# Nanobody edits against a Zetaproteobacteria CaMKII association-domain protein

The target is a calcium/calmodulin-dependent protein kinase II association-domain-containing protein from Zetaproteobacteria.

Target sequence: MRYILLLVALFFSACTDLDKSQIDELLDQRNASISQKNIETYTDLLSQSYLDNAGHEAIKSMQHIFATFEKIEMVSRDRRIQINGKNHAICEQTYVLKVFSDNEWRKMVKREQLKFERENGHWKISSGL

Starting nanobody, numbered sequentially along the chain: QVQLQESGGGLVQPGGSLRLSCAASGSSLSDYEAGWYRQAPGKQRELVAAISLKGSANYADSVKGRFTISRDNAKNTVYLQMNSLKPEDTAVYYCTAFSFSEFRLYWGQGTQVTVSS

Predicted starting complex, target first:
Amino acid sequence: MRYILLLVALFFSACTDLDKSQIDELLDQRNASISQKNIETYTDLLSQSYLDNAGHEAIKSMQHIFATFEKIEMVSRDRRIQINGKNHAICEQTYVLKVFSDNEWRKMVKREQLKFERENGHWKISSGL
Amino acid sequence: QVQLQESGGGLVQPGGSLRLSCAASGSSLSDYEAGWYRQAPGKQRELVAAISLKGSANYADSVKGRFTISRDNAKNTVYLQMNSLKPEDTAVYYCTAFSFSEFRLYWGQGTQVTVSS
């Protein structure tokens, strides 16, 4: 009895840790896609349900930013990920967005909340952009 | 809030030229990065050109060398000069203004450009 409960608890913790690691990697890919101006990678991180609704406005804004600014640096910190069952998650993080144009840098720092859903076996951003 | 109104669309023959204007009101356009998008029938809206606060421009590959975006902050207006027009340039053209501080993209109402014999 005790050893079975320990094995189940370790297995559940390993599954949750994997989900957190996958969302952590997704958010690093988001930062890289913005810094590299890769609109295709950025778009692929959003769920189809989000893209069919409010998410397309986020894409258009990002396309405009990519076309407008010569250099872009996107990083984030203080990332807090909470897994809500097997198909939903939330992340709060602080992002720092720097853009370069007209021979100067401008910076934005903001605390954001993003929601995620699993779509066809993959984590995707489902709101908050 | 900035409000945007496009003008200068119309019917033009292939190889012709048009100049679109986008008048801004409610705010000074000098605080906004600006751009032009277009949407052809049955297609998604696509970025055509963008211009920085001080006039540095970037273009979609499909219009590079034919279209020129410019701004006149004294007139609170953004322009799109379209030369060597082709039937595939037929679309509704939308002016945009982007506020970095608000992280918000504003849209005009659109103006129709039709390139046809």

All structures and binding outcomes here were computed, and none was measured.

## Step 1: E33D/I51L/S52E/L53F

In the binder's CDR1, E33 lay against target T68 and F69 and formed a salt bridge with R106. In CDR2, I51 had no steady contact, while S52 and the L53 backbone hydrogen-bonded to target D102.

Predicted affinity fell. D33 kept the salt bridge but lost T68 and F69, E52 bonded to target S101 instead of D102, and F53 rested on R106. Placing an acid near D102 may have hurt, though no edit was isolated.

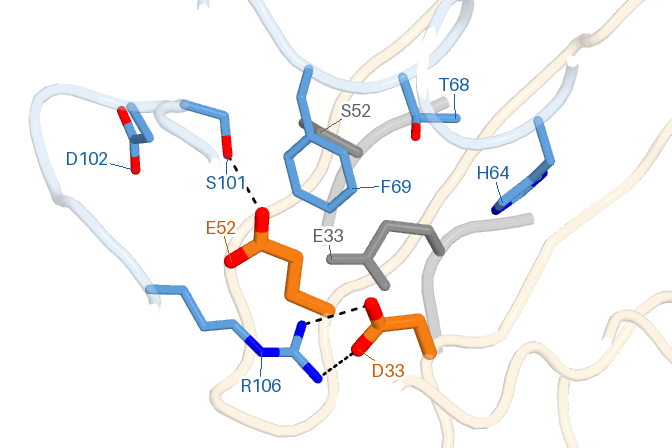
E33D and S52E near target T68, F69, S101, D102 and R106, with old side chains gray, new ones orange and target residues blue. The close-ups each come from a single predicted structure, whose polar contacts are dashed; the description keeps to bonds found in a majority of the models.

## Step 2: S52T/S101E

Binder S52 hydrogen-bonded to target D102, and binder S101, in CDR3, only grazed target M108.

This pair came out ahead in the prediction and became the incumbent. T52 kept the D102 bond, E101 brushed target K110, and framework Y37 gained a hydrogen bond to target H64. Threonine may hold the hydroxyl more steadily, or glutamate may suit the nearby lysine; their contributions were not separated.

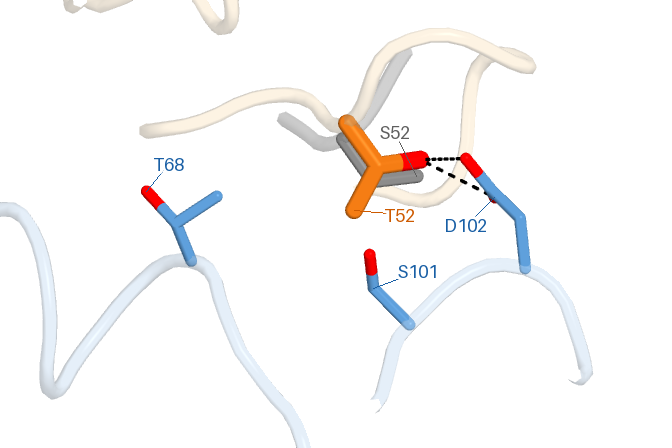
S52T with target T68, S101 and D102.

## Step 3: F98Y

F98, in CDR3, sat against H64 and I65 of the target helix and the adjoining F69.

The calculation disfavored tyrosine. Y98 touched the same residues, so the contacts do not explain the loss. Burying a hydroxyl without a partner is one plausible cost.

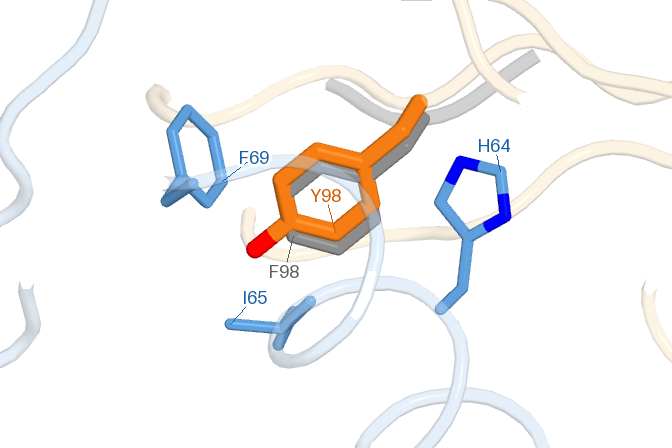
F98Y with target H64, I65 and F69.

## Step 4: L105F

L105, late in CDR3, rested on target S61 and H64.

The modelled interaction got weaker. F105 also reached I65, but binder F98 lost target H64 and framework W107 lost target K60. The ring probably crowded its neighbors off the helix.

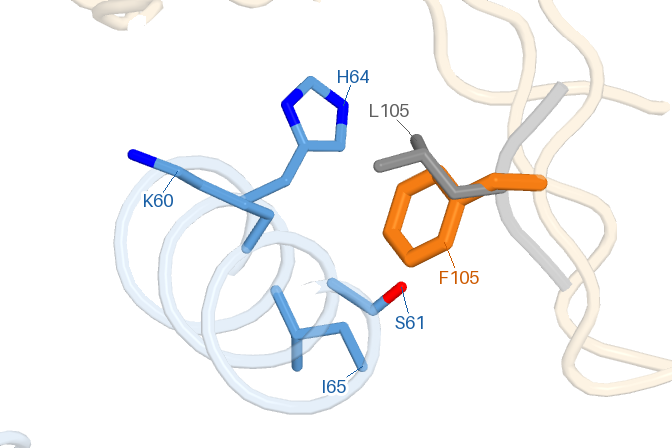
L105F with target K60, S61, H64 and I65.

## Step 5: L105Y

The same leucine, lying against target S61 and H64, was changed to tyrosine.

Predicted affinity fell sharply, although Y105 kept both contacts. The contacts offer no explanation, but an awkward ring with an added polar group could account for tyrosine faring worse than phenylalanine.

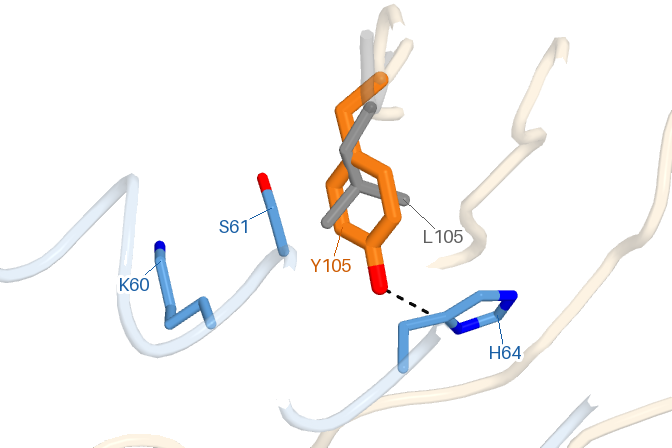
L105Y with target K60, S61 and H64.

## Step 6: F98W/F100L

Binder F98 touched target H64, I65 and F69. F100, also in CDR3, covered L97, V99, R106, K107 and M108 on the target's strands.

This variant was expected to be a weaker binder. W98 added a hydrogen bond to S61, but L100 lost L97 and K107, and the binder's L53 backbone let go of D102. Either the bulkier tryptophan or the smaller leucine could have been responsible.

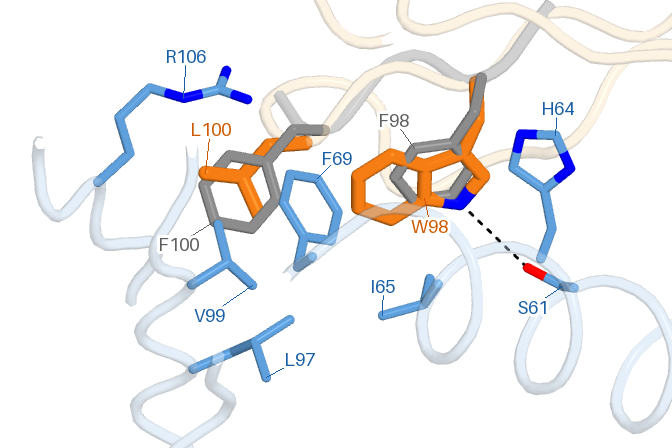
F98W and F100L with target S61, H64, I65, F69, L97, V99 and R106.

## Step 7: F98Y/L105H

Binder F98 and L105 shared target H64, with F98 also touching I65 and F69, and L105 touching S61.

The pair came out far behind in the prediction. H105 kept leucine's contacts, but Y98 lost F69, and framework Y37 lost its bond to the target K60 backbone. The drop exceeded that of F98Y alone, suggesting that position 105 tolerated this ring poorly too.

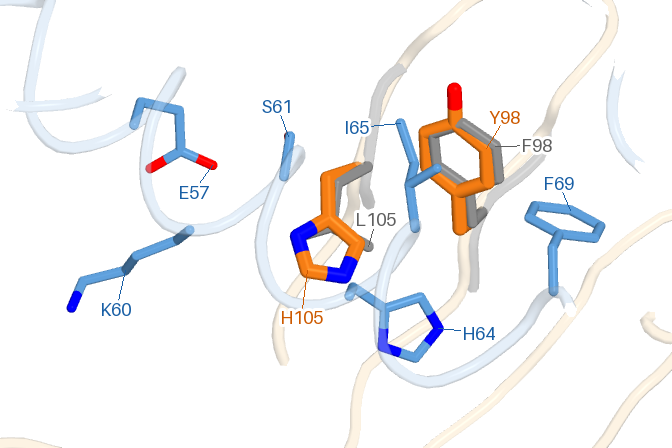
F98Y and L105H with target K60, S61, H64, I65 and F69.

## Step 8: K54G/F103W

K54, in CDR2, lay against target D102 and bonded to it through the backbone. F103, in CDR3, touched target I65, L97 and M108.

Predicted affinity dropped. G54 kept only the backbone bond, and W103 additionally reached V99 while binder F100 lost L97. Tryptophan may have competed with F100 for space, or glycine may have loosened CDR2.

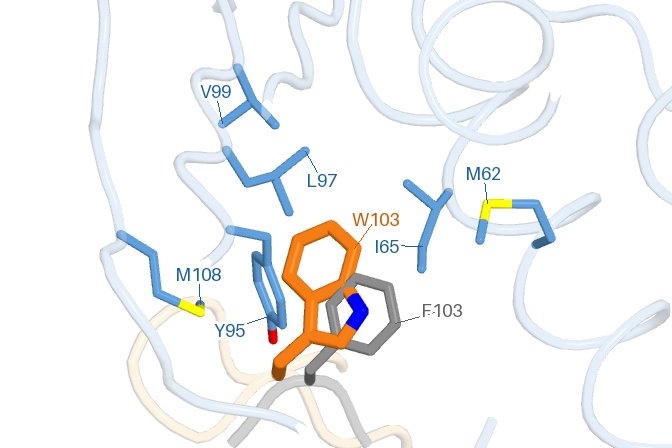
F103W with target I65, Y95, L97, V99 and M108.

## Step 9: A34P

A34, in CDR1, made only marginal contact with target H64.

The modelled interaction got stronger, and A34P joined the incumbent. Proline itself still only skimmed H64, but the neighboring E33 backbone now hydrogen-bonded to it. Framework R45 traded a like-charge approach to target K60 for a backbone hydrogen bond, and binder L105 reached K60. Proline probably acted indirectly, holding the backbone in a shape suited to the helix.

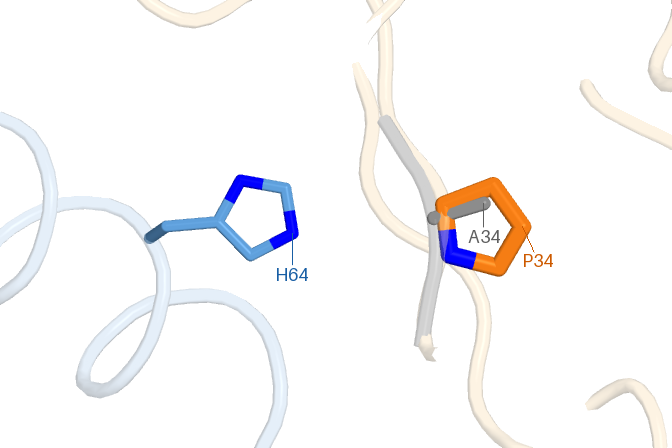
A34P with target H64.

## Step 10: G55V/F100Y

G55, in CDR2, grazed target D102, while binder F100 spanned target L97, V99 and R106 through M108.

The calculation strongly disfavored this pair, and the pose shifted. V55 made no steady contact, and Y100 left L97, V99 and K107 for I65 and F69. Binder E33 lost its H64 backbone bond and its contacts with T68 and F69. Valine may have strained the CDR2 turn, or the hydroxyl may have suited the nonpolar strand surface poorly.

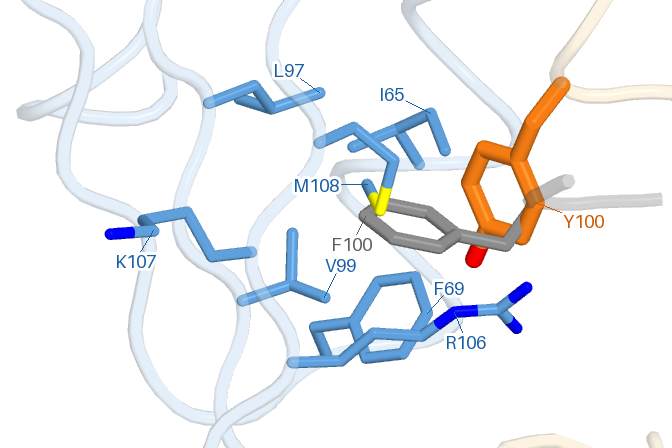
F100Y with target I65, F69, L97, V99, R106 and M108.

## Step 11: P34L/L53M/F98Q/F100D

Binder P34 skimmed target H64, L53 leaned on R106, F98 touched H64, I65 and F69, and F100 covered the strands around V99.

Predicted affinity fell steeply, and the complex could not be placed reliably. Making both phenylalanines polar likely removed much of the hydrophobic contact, although losing the proline may have contributed.

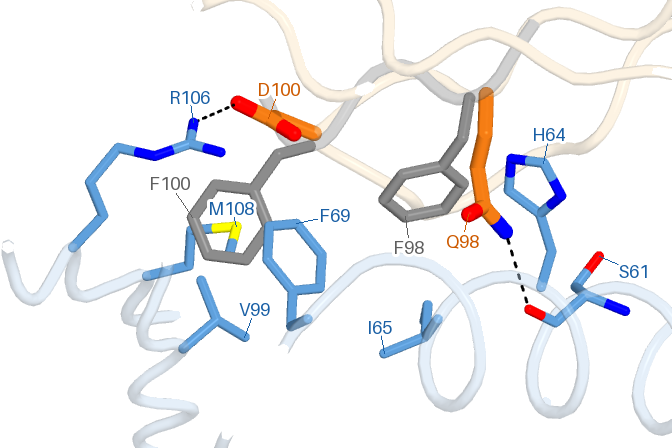
F98Q and F100D with target H64, I65, F69, V99, R106 and M108.

## Step 12: F100L

Binder F100, which touched target L97, V99, R106, K107 and M108, was changed alone.

Predicted affinity was essentially unchanged, and the incumbent stayed. L100 kept V99, R106 and M108, while binder E101 replaced F103 against M108. An aromatic ring seemed unnecessary here, which points toward F98W as the liability in step 6, though that variant lacked P34.

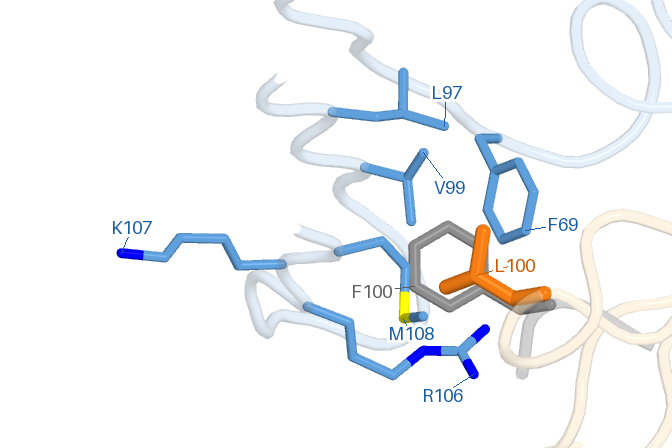
F100L with target L97, V99, R106, K107 and M108.

## Step 13: K54Q/F103L

Binder K54 rested on target D102 and bonded to it through the backbone, while F103 touched target I65, L97 and M108.

The pair came out about level in the prediction and was not kept. Q54 preserved both interactions, and L103 exchanged I65 for target Y95. Neither the charge at 54 nor the ring at 103 appeared essential.

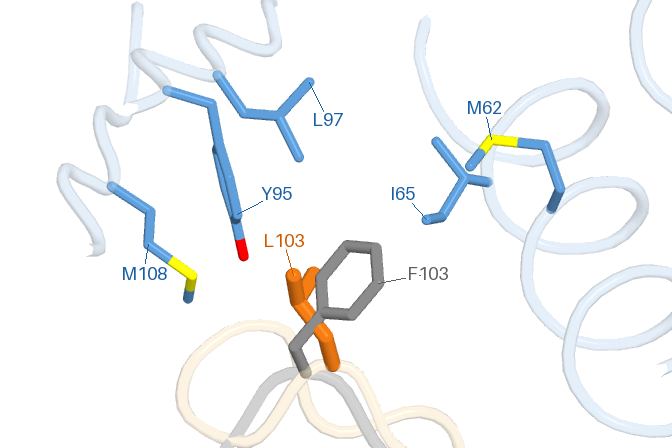
F103L with target I65, Y95, L97 and M108.

## Step 14: F98Y

This edit was repeated with P34 present, where F98 still touched target H64, I65 and F69.

Tyrosine was again expected to give a weaker binder. Its contacts matched those of phenylalanine, consistent with a cost for the hydroxyl itself.

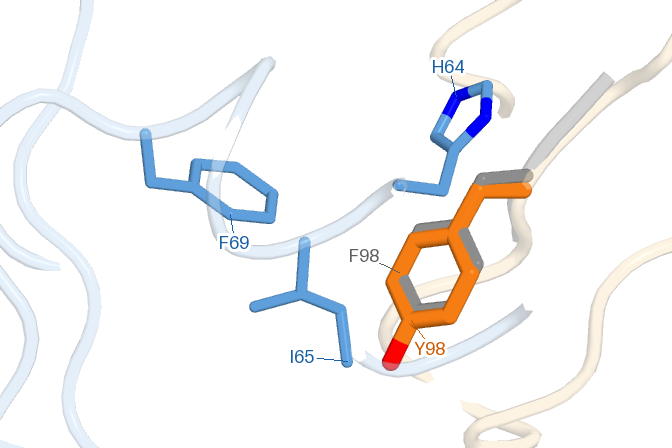
F98Y with target H64, I65 and F69.

## Step 15: L53R

L53, in CDR2, leaned on target R106.

The modelled interaction held about steady, so leucine stayed. R53 kept the contact while bringing like charges together. Nearby target acids D102 and E104 may have offset the repulsion.

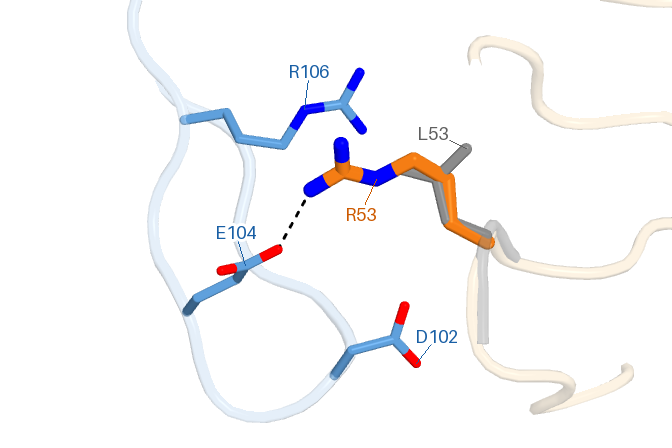
L53R with target D102, E104 and R106.

## Step 16: S56G

S56, in CDR2, only brushed target D102.

The calculation showed no real preference, and the edit was not carried forward. G56 was just as peripheral, so the serine side chain probably contributed little.

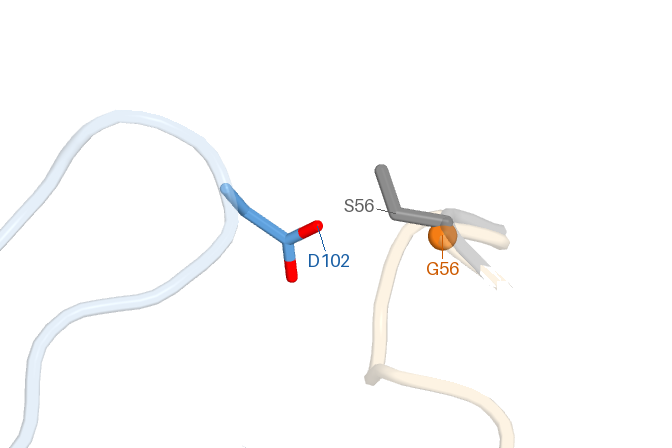
S56G with target D102.

## Step 17: L53R/F100L/E101S/F103N

Binder L53 touched target R106, F100 covered the strands around V99, E101 grazed M108 and K110, and F103 touched I65, L97 and M108.

Predicted affinity rose, and this became the incumbent. N103 hydrogen-bonded to target Y95 and kept M108, L100 made all of phenylalanine's contacts, and S101 only grazed M108. The R53 backbone bonded to D102, and binder T96 gained a hydrogen bond to H64. Since L53R and F100L were each neutral alone, F103N is a plausible contributor, but its effect cannot be separated from E101S or from the combination.

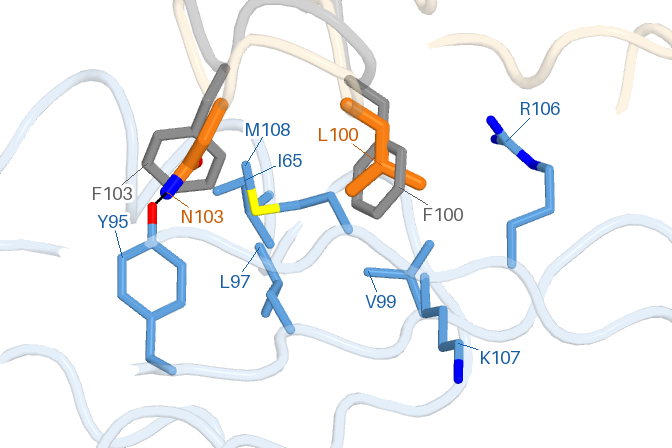
F100L and F103N with target I65, Y95, L97, V99, R106 and M108.

## Step 18: T52Q/K54S/L100I/L105S

Binder T52 and K54 held target D102, with T52 also touching target S101. L100 covered the strands, and L105 rested on target S61 and H64.

This variant was expected to be a much weaker binder, and no dependable binding pose emerged. The edits altered the loop, strand and helix contacts at once, so none can be singled out.

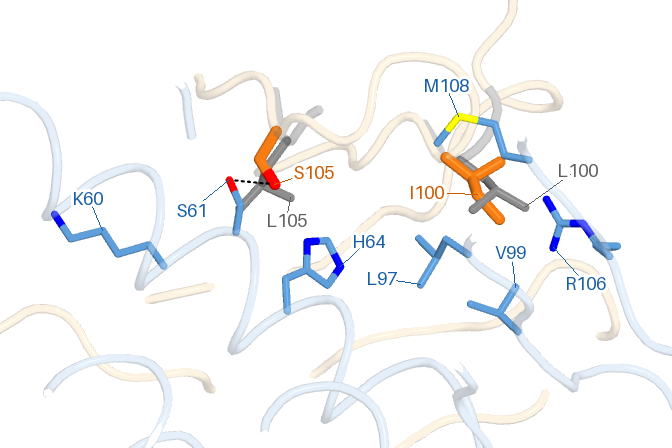
L100I and L105S with target S61, H64, L97, V99, R106 and M108.

## The best design and what the target favors

The step 17 design was the best, carrying A34P/S52T/L53R/F100L/F103N, with position 101 back to serine. Its modelled interface was confident, and it was predicted to bind far more strongly than the start.

Final nanobody: QVQLQESGGGLVQPGGSLRLSCAASGSSLSDYEPGWYRQAPGKQRELVAAITRKGSANYADSVKGRFTISRDNAKNTVYLQMNSLKPEDTAVYYCTAFSLSENRLYWGQGTQVTVSS

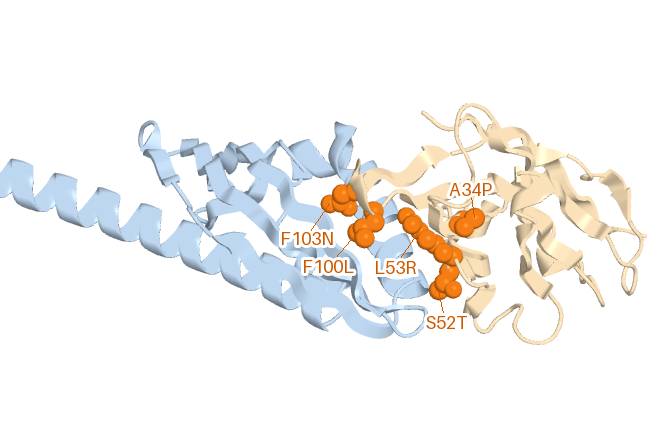
The final complex, with the target pale blue, the binder pale orange and side chains that differ from the start as orange spheres.

Along the target's K60 to F69 stretch, the predictions favor phenylalanine at binder position 98 and leucine at 105. Proline at 34 appears to support hydrogen bonding to H64, which binder E33, Y37 and T96 all provided. E33 also paired with target R106, while framework L47 and W107 rested on A67 and K60, though none of these supporting residues was tested alone.

On the target's strands, the predictions favor a nonpolar residue at binder position 100, with leucine serving as well as phenylalanine. Position 103 accepted asparagine, bonded to target Y95, in the best combination. At target D102, they favor a small hydroxyl side chain at binder position 52 and backbone bonds from 53 and 54, whose side chains could vary.

The calculations argue most clearly against tyrosine at 98 and aromatic rings at 105. Tryptophan at 98 or 103, tyrosine or aspartate at 100, longer side chains at 52 and valine at 55 are also suspect, but appeared only in losing combinations.